Biochemist: What surface does the binder cover on this NusB/RsmB/TIM44 domain-containing protein from Alphaproteobacteria?
The target sequence is MKKGKIHSKSLSRYLAVQAIFNQSFGFDQKQIEKEFVTQNDFKFHIDSDFDFDKKTFDKVFFKKIFNNVFEKEDFICGLISNHLQKNWTFKRLPKVLQALLRVAISEMITYPKTSMGIIITEYLMLAESFNIEKENNFINAILDKIHQKLEIHE
The starting binder, a 90-residue miniprotein, is MARRRRRRRFYRRLARRLRRLIRRLRGGELTVEEAREEFRRQLEIAERIAREGGVDLANAPALLEFLLLLFYFSIVIMIVEREERRRRRR

Co-folded model of the target and the binder:
């Protein structure tokens, strides 16, 4: 019986949001990707007191949703901006919320077969982990609207 | 120059604090609830840094170390929380 296993894609989503957040400080995209993908190479010398093996995350899934944020940047940013309330600007949102939305939409584009139920469940769990669960109604509403928009353009 | 040296020392202090928090959490000296509250505080600091100007070359390594440790701390919290749930089911 399998007990307590971290789902590899859930960890990949977690890491992708973290990676986008880190990159938003002005770090190089390729540098950030490398730091998160390589097992031994947090190049900034985080002493590895790790008891877990990072090989448990889905590296292919991580790389695809992380890089698609940048490859589809204008499209993703346009989707978010078109679904914000009047007088809201995306850049004024907390950086971690910006990262969460960008990654969630990147996943919808990259893996359109993933159900909306999975998307909402996973990214609201991340919102709790990142201390932005007060934004859950907003996150749910904007991701649902964008998902509907993407289904129409299939 | 003095501002850049103060920023670098500040980022290094944050990194040292995170390393201590991680050790205490892994050692059972910090509950998951306490760790989440500490993560919230450190994430708020990171958000302020992002709004105030982000990276410069002189401070890039120290800042990145803090950011990587911050999210490493969040990973350790997730692992410990999962282990606690597993023990409760047994």

Structural biologist: A largely aromatic surface of helices and loops, including target Y14, F21, F25, F27 and F130, covered mainly by the binder's second and third helices. Nothing here is measured in a lab: structures and outcomes alike are computed.

Biochemist: After R19Y, in the binder's first helix, does binding go down?

Structural biologist: No, predicted binding stays level. Arginine hydrogen-bonds to the backbone of target H45, while tyrosine only grazes H45 and I46. That bond seems dispensable, and the starting design remains the current lead.

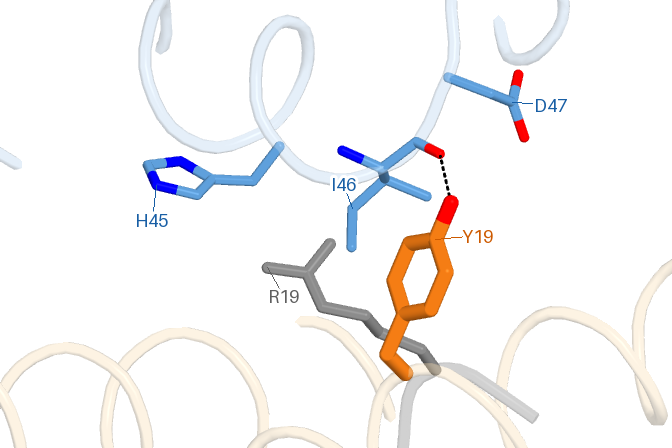
R19Y near target H45 and I46, with the old side chain gray, the new one orange and target residues blue. Only one of the repeated predictions is pictured each time, with dashes for its possible hydrogen bonds; the text counts only contacts that most of the models share.

Biochemist: Does A50N, in the second helix, strengthen the binder's hold?

Structural biologist: Yes, in the prediction. Asparagine keeps alanine's packing against target F25 and K95 and adds a hydrogen bond to S24. A small amide probably suits a spot with a hydroxyl in reach. This candidate becomes the current lead.

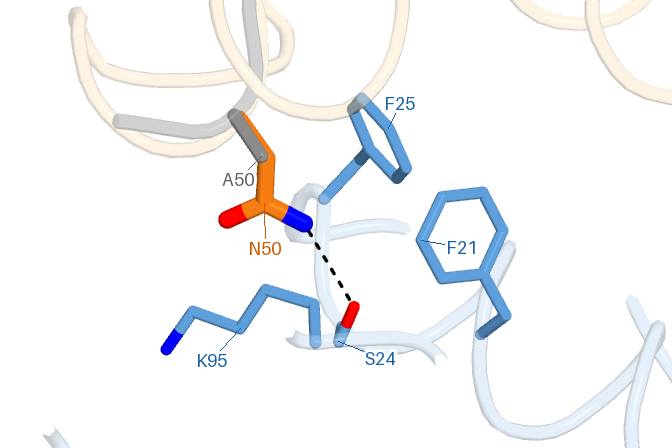
A50N with target S24, F25 and K95.

Biochemist: Is binding preserved, improved or reduced following V80L, in the third helix?

Structural biologist: Preserved, as modelled. Neither side chain touches the target consistently, so the extra carbon presumably has little to offer. Valine stays.

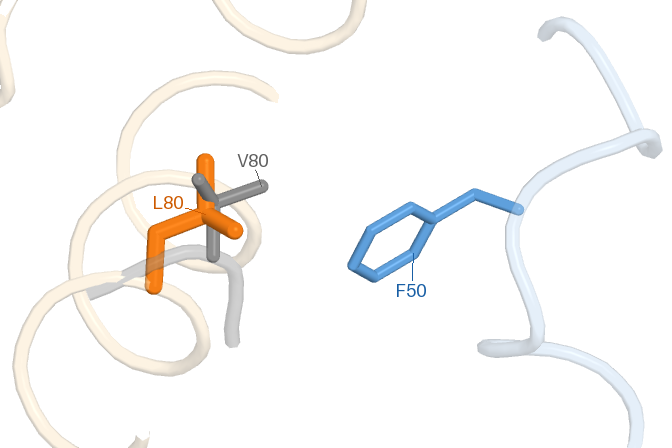
V80L with target F50.

Biochemist: Tell me whether R36G with L67M, in the second and third helices, affects binding.

Structural biologist: It seems to: predicted binding weakens sharply. Glycine loses arginine's faint contact with target E128 and can destabilize a helix. Methionine keeps leucine's contacts with target N22 and F25 and adds F21. Binder R26 also loses its salt bridge to target D47. I can't apportion the blame, and both replacements are dropped.

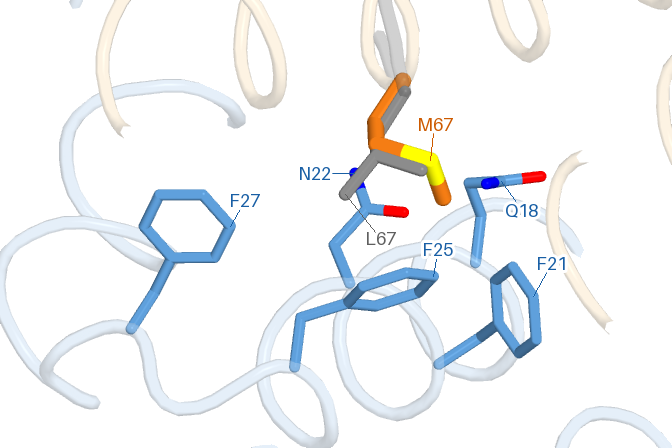
L67M with target F21, N22 and F25.

Biochemist: With F71Q and R86E, both in the third helix, does binding fall?

Structural biologist: No, it is computed to stay level. Phenylalanine lies against target Q18, F21 and F130; glutamine keeps Q18 and meets F36 instead of the other two. Position 86 has no lasting contact either way. The ring appears replaceable in this pairing, but the current lead stands.

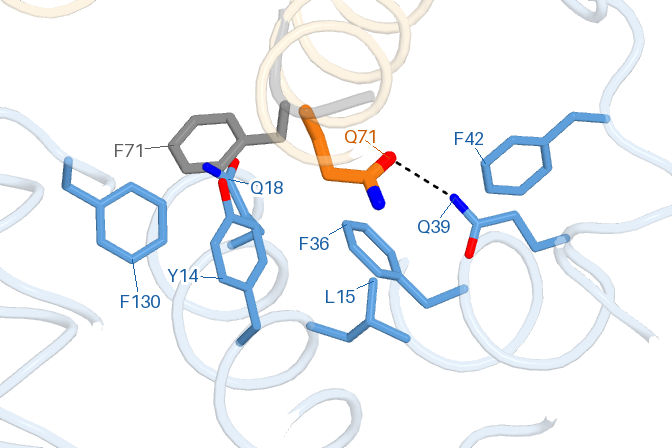
F71Q with target Q18, F36 and F130.

Biochemist: Do N50D and I75L together strengthen the hold?

Structural biologist: No, predicted binding gets weaker. Aspartate gains a salt bridge to target K95 but loses the hydrogen bond to S24. Leucine, in the third helix, keeps isoleucine's packing on target Y14 and F52 and adds a backbone hydrogen bond to Y14. Losing the S24 bond may be the cost, though the pair leaves that uncertain. Neither is kept.

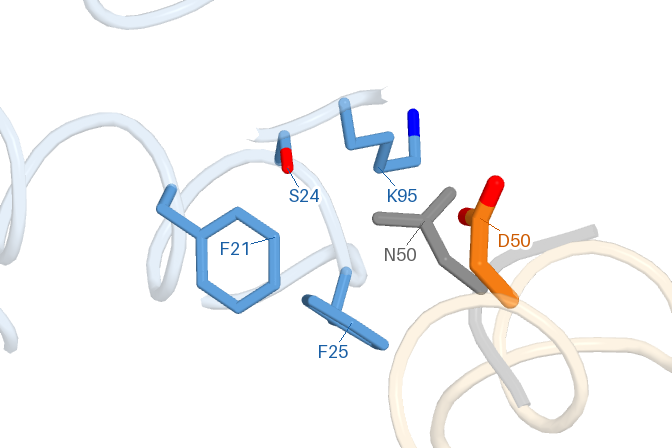
N50D with target S24, F25 and K95.

Biochemist: Is binding preserved, improved or reduced by L67V alone?

Structural biologist: Greatly reduced, in the prediction. Valine still touches target N22 and F25 and adds F21, so its partners alone don't explain the drop. Shorter and branched near the backbone, it may fill the site poorly and favor the helix less. Leucine stays.

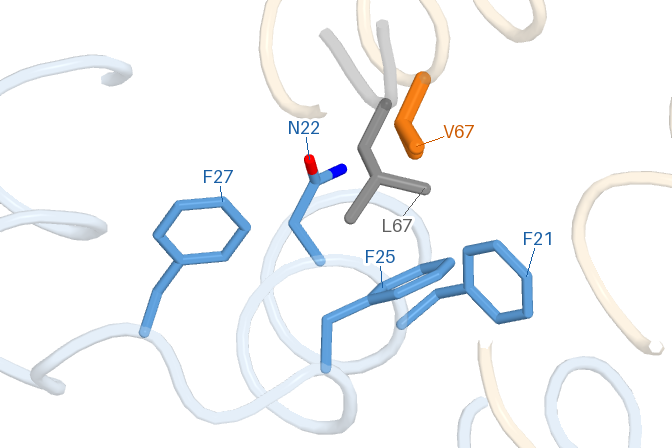
L67V with target F21, N22 and F25.

Biochemist: Tell me whether F71Y affects binding.

Structural biologist: It appears to: modelled binding weakens. Tyrosine keeps target Q18 but leaves F21 and F130 for Y14 and L15. The glutamine candidate gives up those same rings without a penalty, so perhaps the trouble is accommodating a hydroxyl on a rigid ring. Phenylalanine stays.

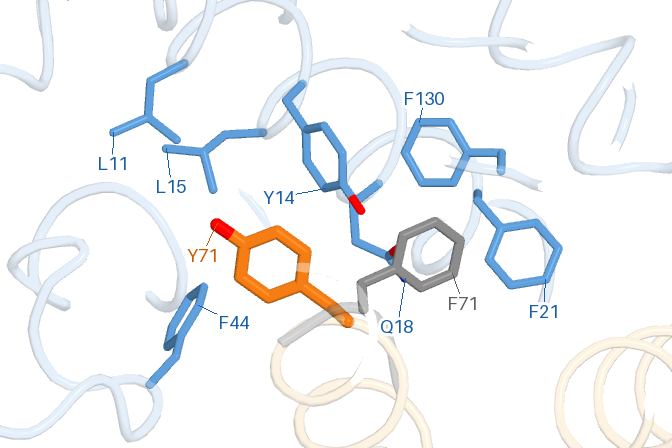
F71Y with target Y14, L15, Q18, F21 and F130.

Biochemist: After L68D with I75L, both in the third helix, does binding go down?

Structural biologist: No, it is predicted to go up. Leucine 68 rests on target F36 and F44; aspartate keeps F44 and forms a salt bridge with K43. At 75, leucine keeps target Y14 and trades F52 for I6, L11 and F42. Charge pairing and a different hydrophobic fit could both help, but neither is isolated, and I75L also appears in a weaker candidate. Both enter the current lead.

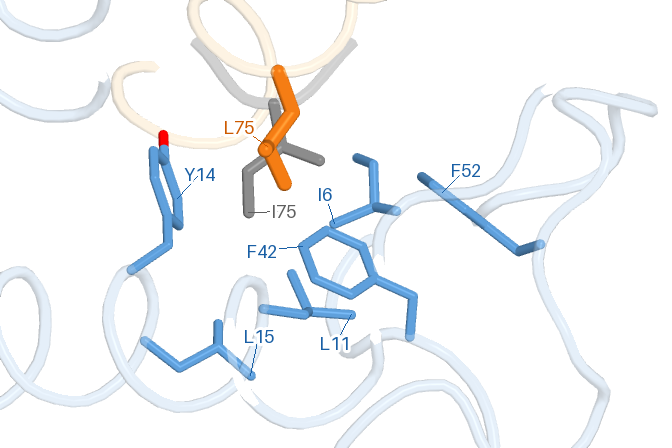
I75L with target I6, L11, Y14, F42 and F52.

Biochemist: Do V55R and R82Q strengthen the binder's grip?

Structural biologist: No, computed binding stays roughly where it is. In the loop before the third helix, valine leans on target F27, whereas arginine touches G26 and makes a backbone-to-backbone hydrogen bond with F25. In that helix, glutamine loses arginine's bond to the target K5 backbone and merely brushes G4. These changes may be minor or may cancel. Neither carries forward.

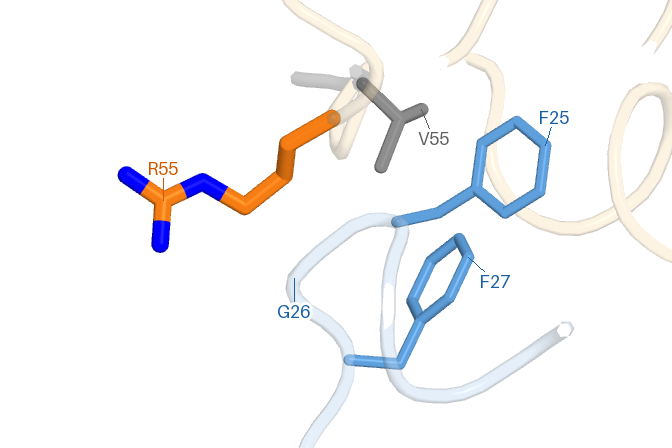
V55R with target F25, G26 and F27.

Biochemist: Is binding preserved, improved or reduced following E47M and V55W?

Structural biologist: Heavily reduced, as modelled. Glutamate 47, in the second helix, sits against target P94 and K95 and hydrogen-bonds to the backbone of K95 and V96. Methionine exchanges all that for contact with F21. Tryptophan spreads over target F25, G26 and F27 and bonds to the F25 backbone. I suspect the lost glutamate, although the bulky tryptophan could contribute. Both are dropped.

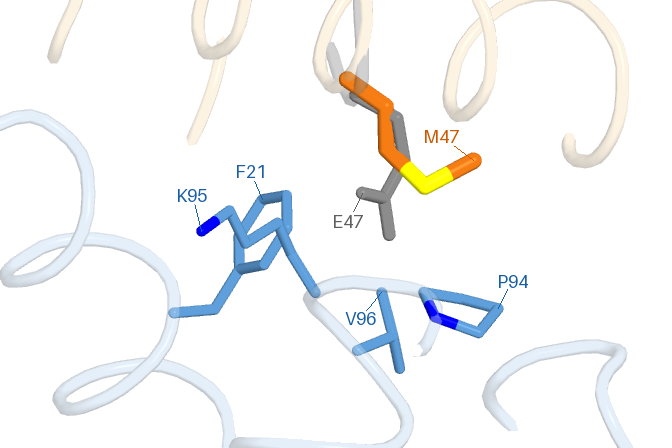
E47M with target F21, P94, K95 and V96.

Biochemist: Tell me whether S74R, in the third helix, affects binding.

Structural biologist: It seems to: predicted binding improves. Serine hydrogen-bonds to target Y14 and the S129 backbone. Arginine keeps the latter bond, lies against Y14 and S129, and forms a salt bridge with E128. Either its reach or its charge could help. This is now the current lead.

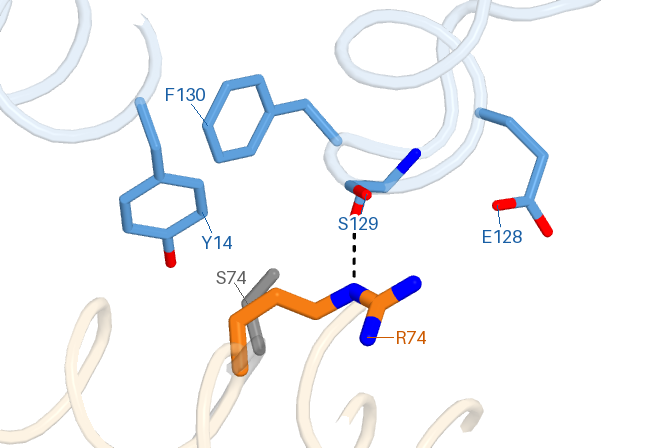
S74R with target Y14, E128 and S129.

Biochemist: Does binding then fall with R74Q?

Structural biologist: No, it stays level in the prediction. Glutamine loses the salt bridge to target E128 but retains the packing on Y14 and S129 and the backbone bond. That suggests length and hydrogen bonding matter more here than charge. The current lead keeps arginine.

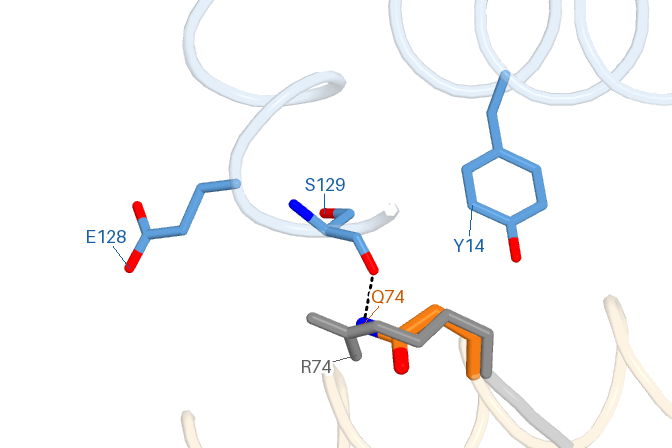
R74Q with target Y14, E128 and S129.

Biochemist: Does E83K, late in the third helix, strengthen the hold?

Structural biologist: No, modelled binding is about the same. Glutamate has no stable contact, and lysine only skims target D49, F50 and D51, probably too loosely to profit from the acids. It isn't kept.

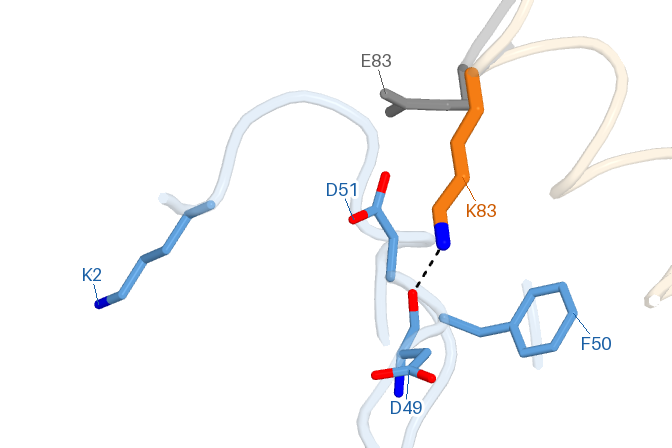
E83K with target D49, F50 and D51.

Biochemist: Is binding preserved, improved or reduced with E47T and F71W?

Structural biologist: Much reduced, by prediction. Threonine loses glutamate's bonds to the target K95 and V96 backbone and hardly reaches F21. Tryptophan keeps target Q18, F21 and F130 and bonds to N22, but loses Y14. Binder R74's salt bridge disappears too. Either replacement could be responsible, and neither carries forward.

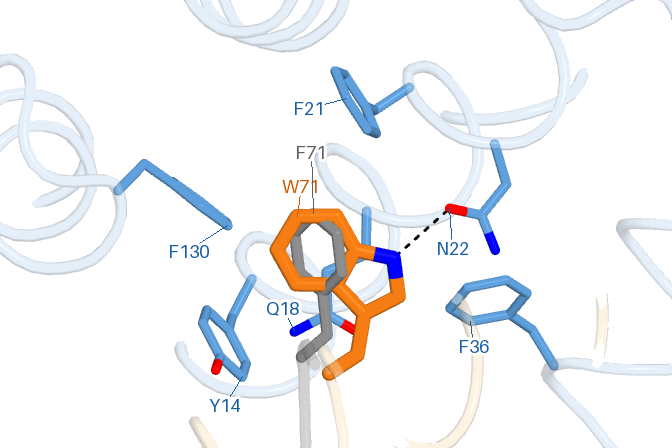
F71W with target Y14, Q18, F21, N22 and F130.

Biochemist: Tell me whether E47Y alone affects binding.

Structural biologist: It appears to: computed binding weakens greatly. Tyrosine lies against target F21, K95 and V96, but the P94 contact and backbone hydrogen bonds vanish. A carboxylate is well suited to accepting bonds from backbone NH groups, and ring packing apparently cannot substitute. Glutamate stays.

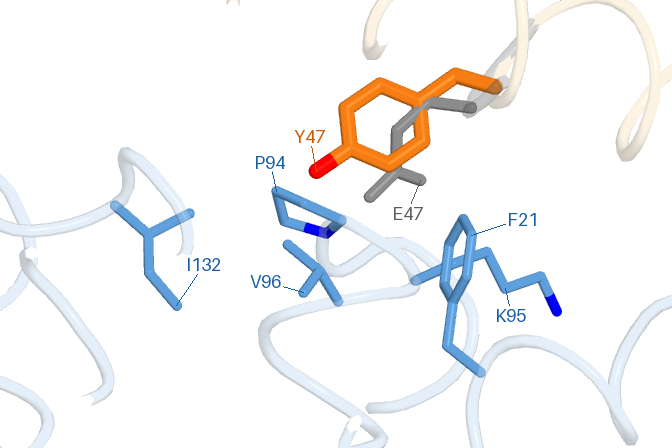
E47Y with target F21, P94, K95 and V96.

Biochemist: After E47I, does binding go down?

Structural biologist: Yes, it is predicted to, though less steeply than with tyrosine. Isoleucine touches target F21 and V96, but its side chain cannot hydrogen-bond. Every replacement at 47 loses those backbone bonds, which points to them as an anchor. The current lead stands.

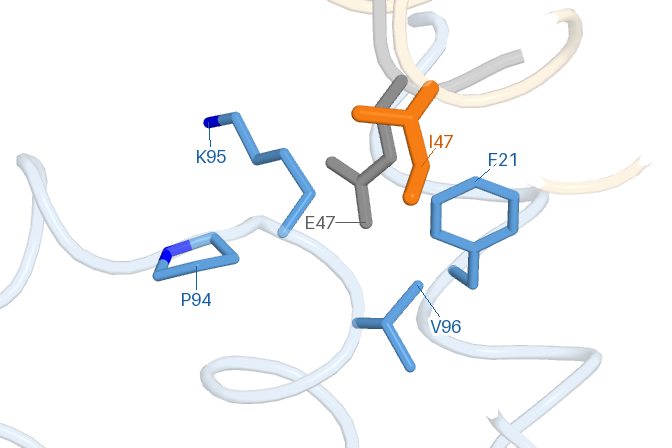
E47I with target F21, P94, K95 and V96.

Biochemist: Which candidate is best overall?

Structural biologist: The one carrying A50N, L68D, I75L and S74R, with far better predicted binding than the start and a confidently modelled interface.
Its sequence is MARRRRRRRFYRRLARRLRRLIRRLRGGELTVEEAREEFRRQLEIAERINREGGVDLANAPALLEFLDLLFYFRLVIMIVEREERRRRRR

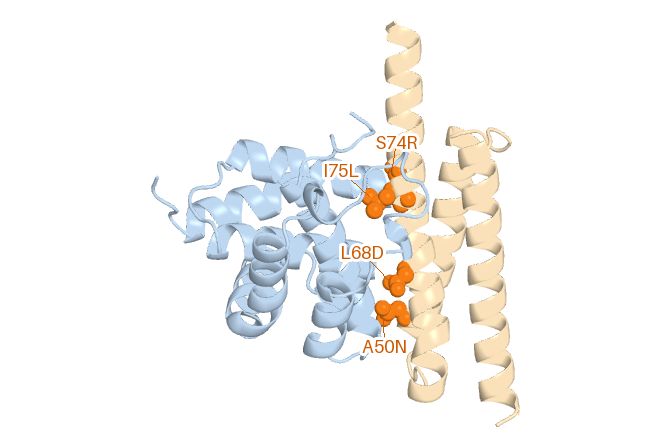
The final complex, with the target pale blue, the binder pale orange and side chains that differ from the start as orange spheres.

Biochemist: So what does this target want from a binder?

Structural biologist: The predictions favor hydrophobic packing on its aromatic surface, joined by well-placed polar groups. Keep binder E47 against the target K95 and V96 backbone, L67 against N22 and F25, and F71 among Y14, Q18, F21 and F130, although glutamine at 71 is tolerated alongside R86E. They favor asparagine at 50 for target S24, and a long hydrogen-bond donor at 74, arginine or glutamine, beside Y14 and S129. Binder D68, facing target K43, and L75, against L11 and Y14, are supported only as a pair.

They disfavor tyrosine or isoleucine at 47, valine at 67 and tyrosine at 71, while the replacements at peripheral positions 19, 80 and 83 make little difference. A new salt bridge or extra contact does not by itself mean better predicted binding.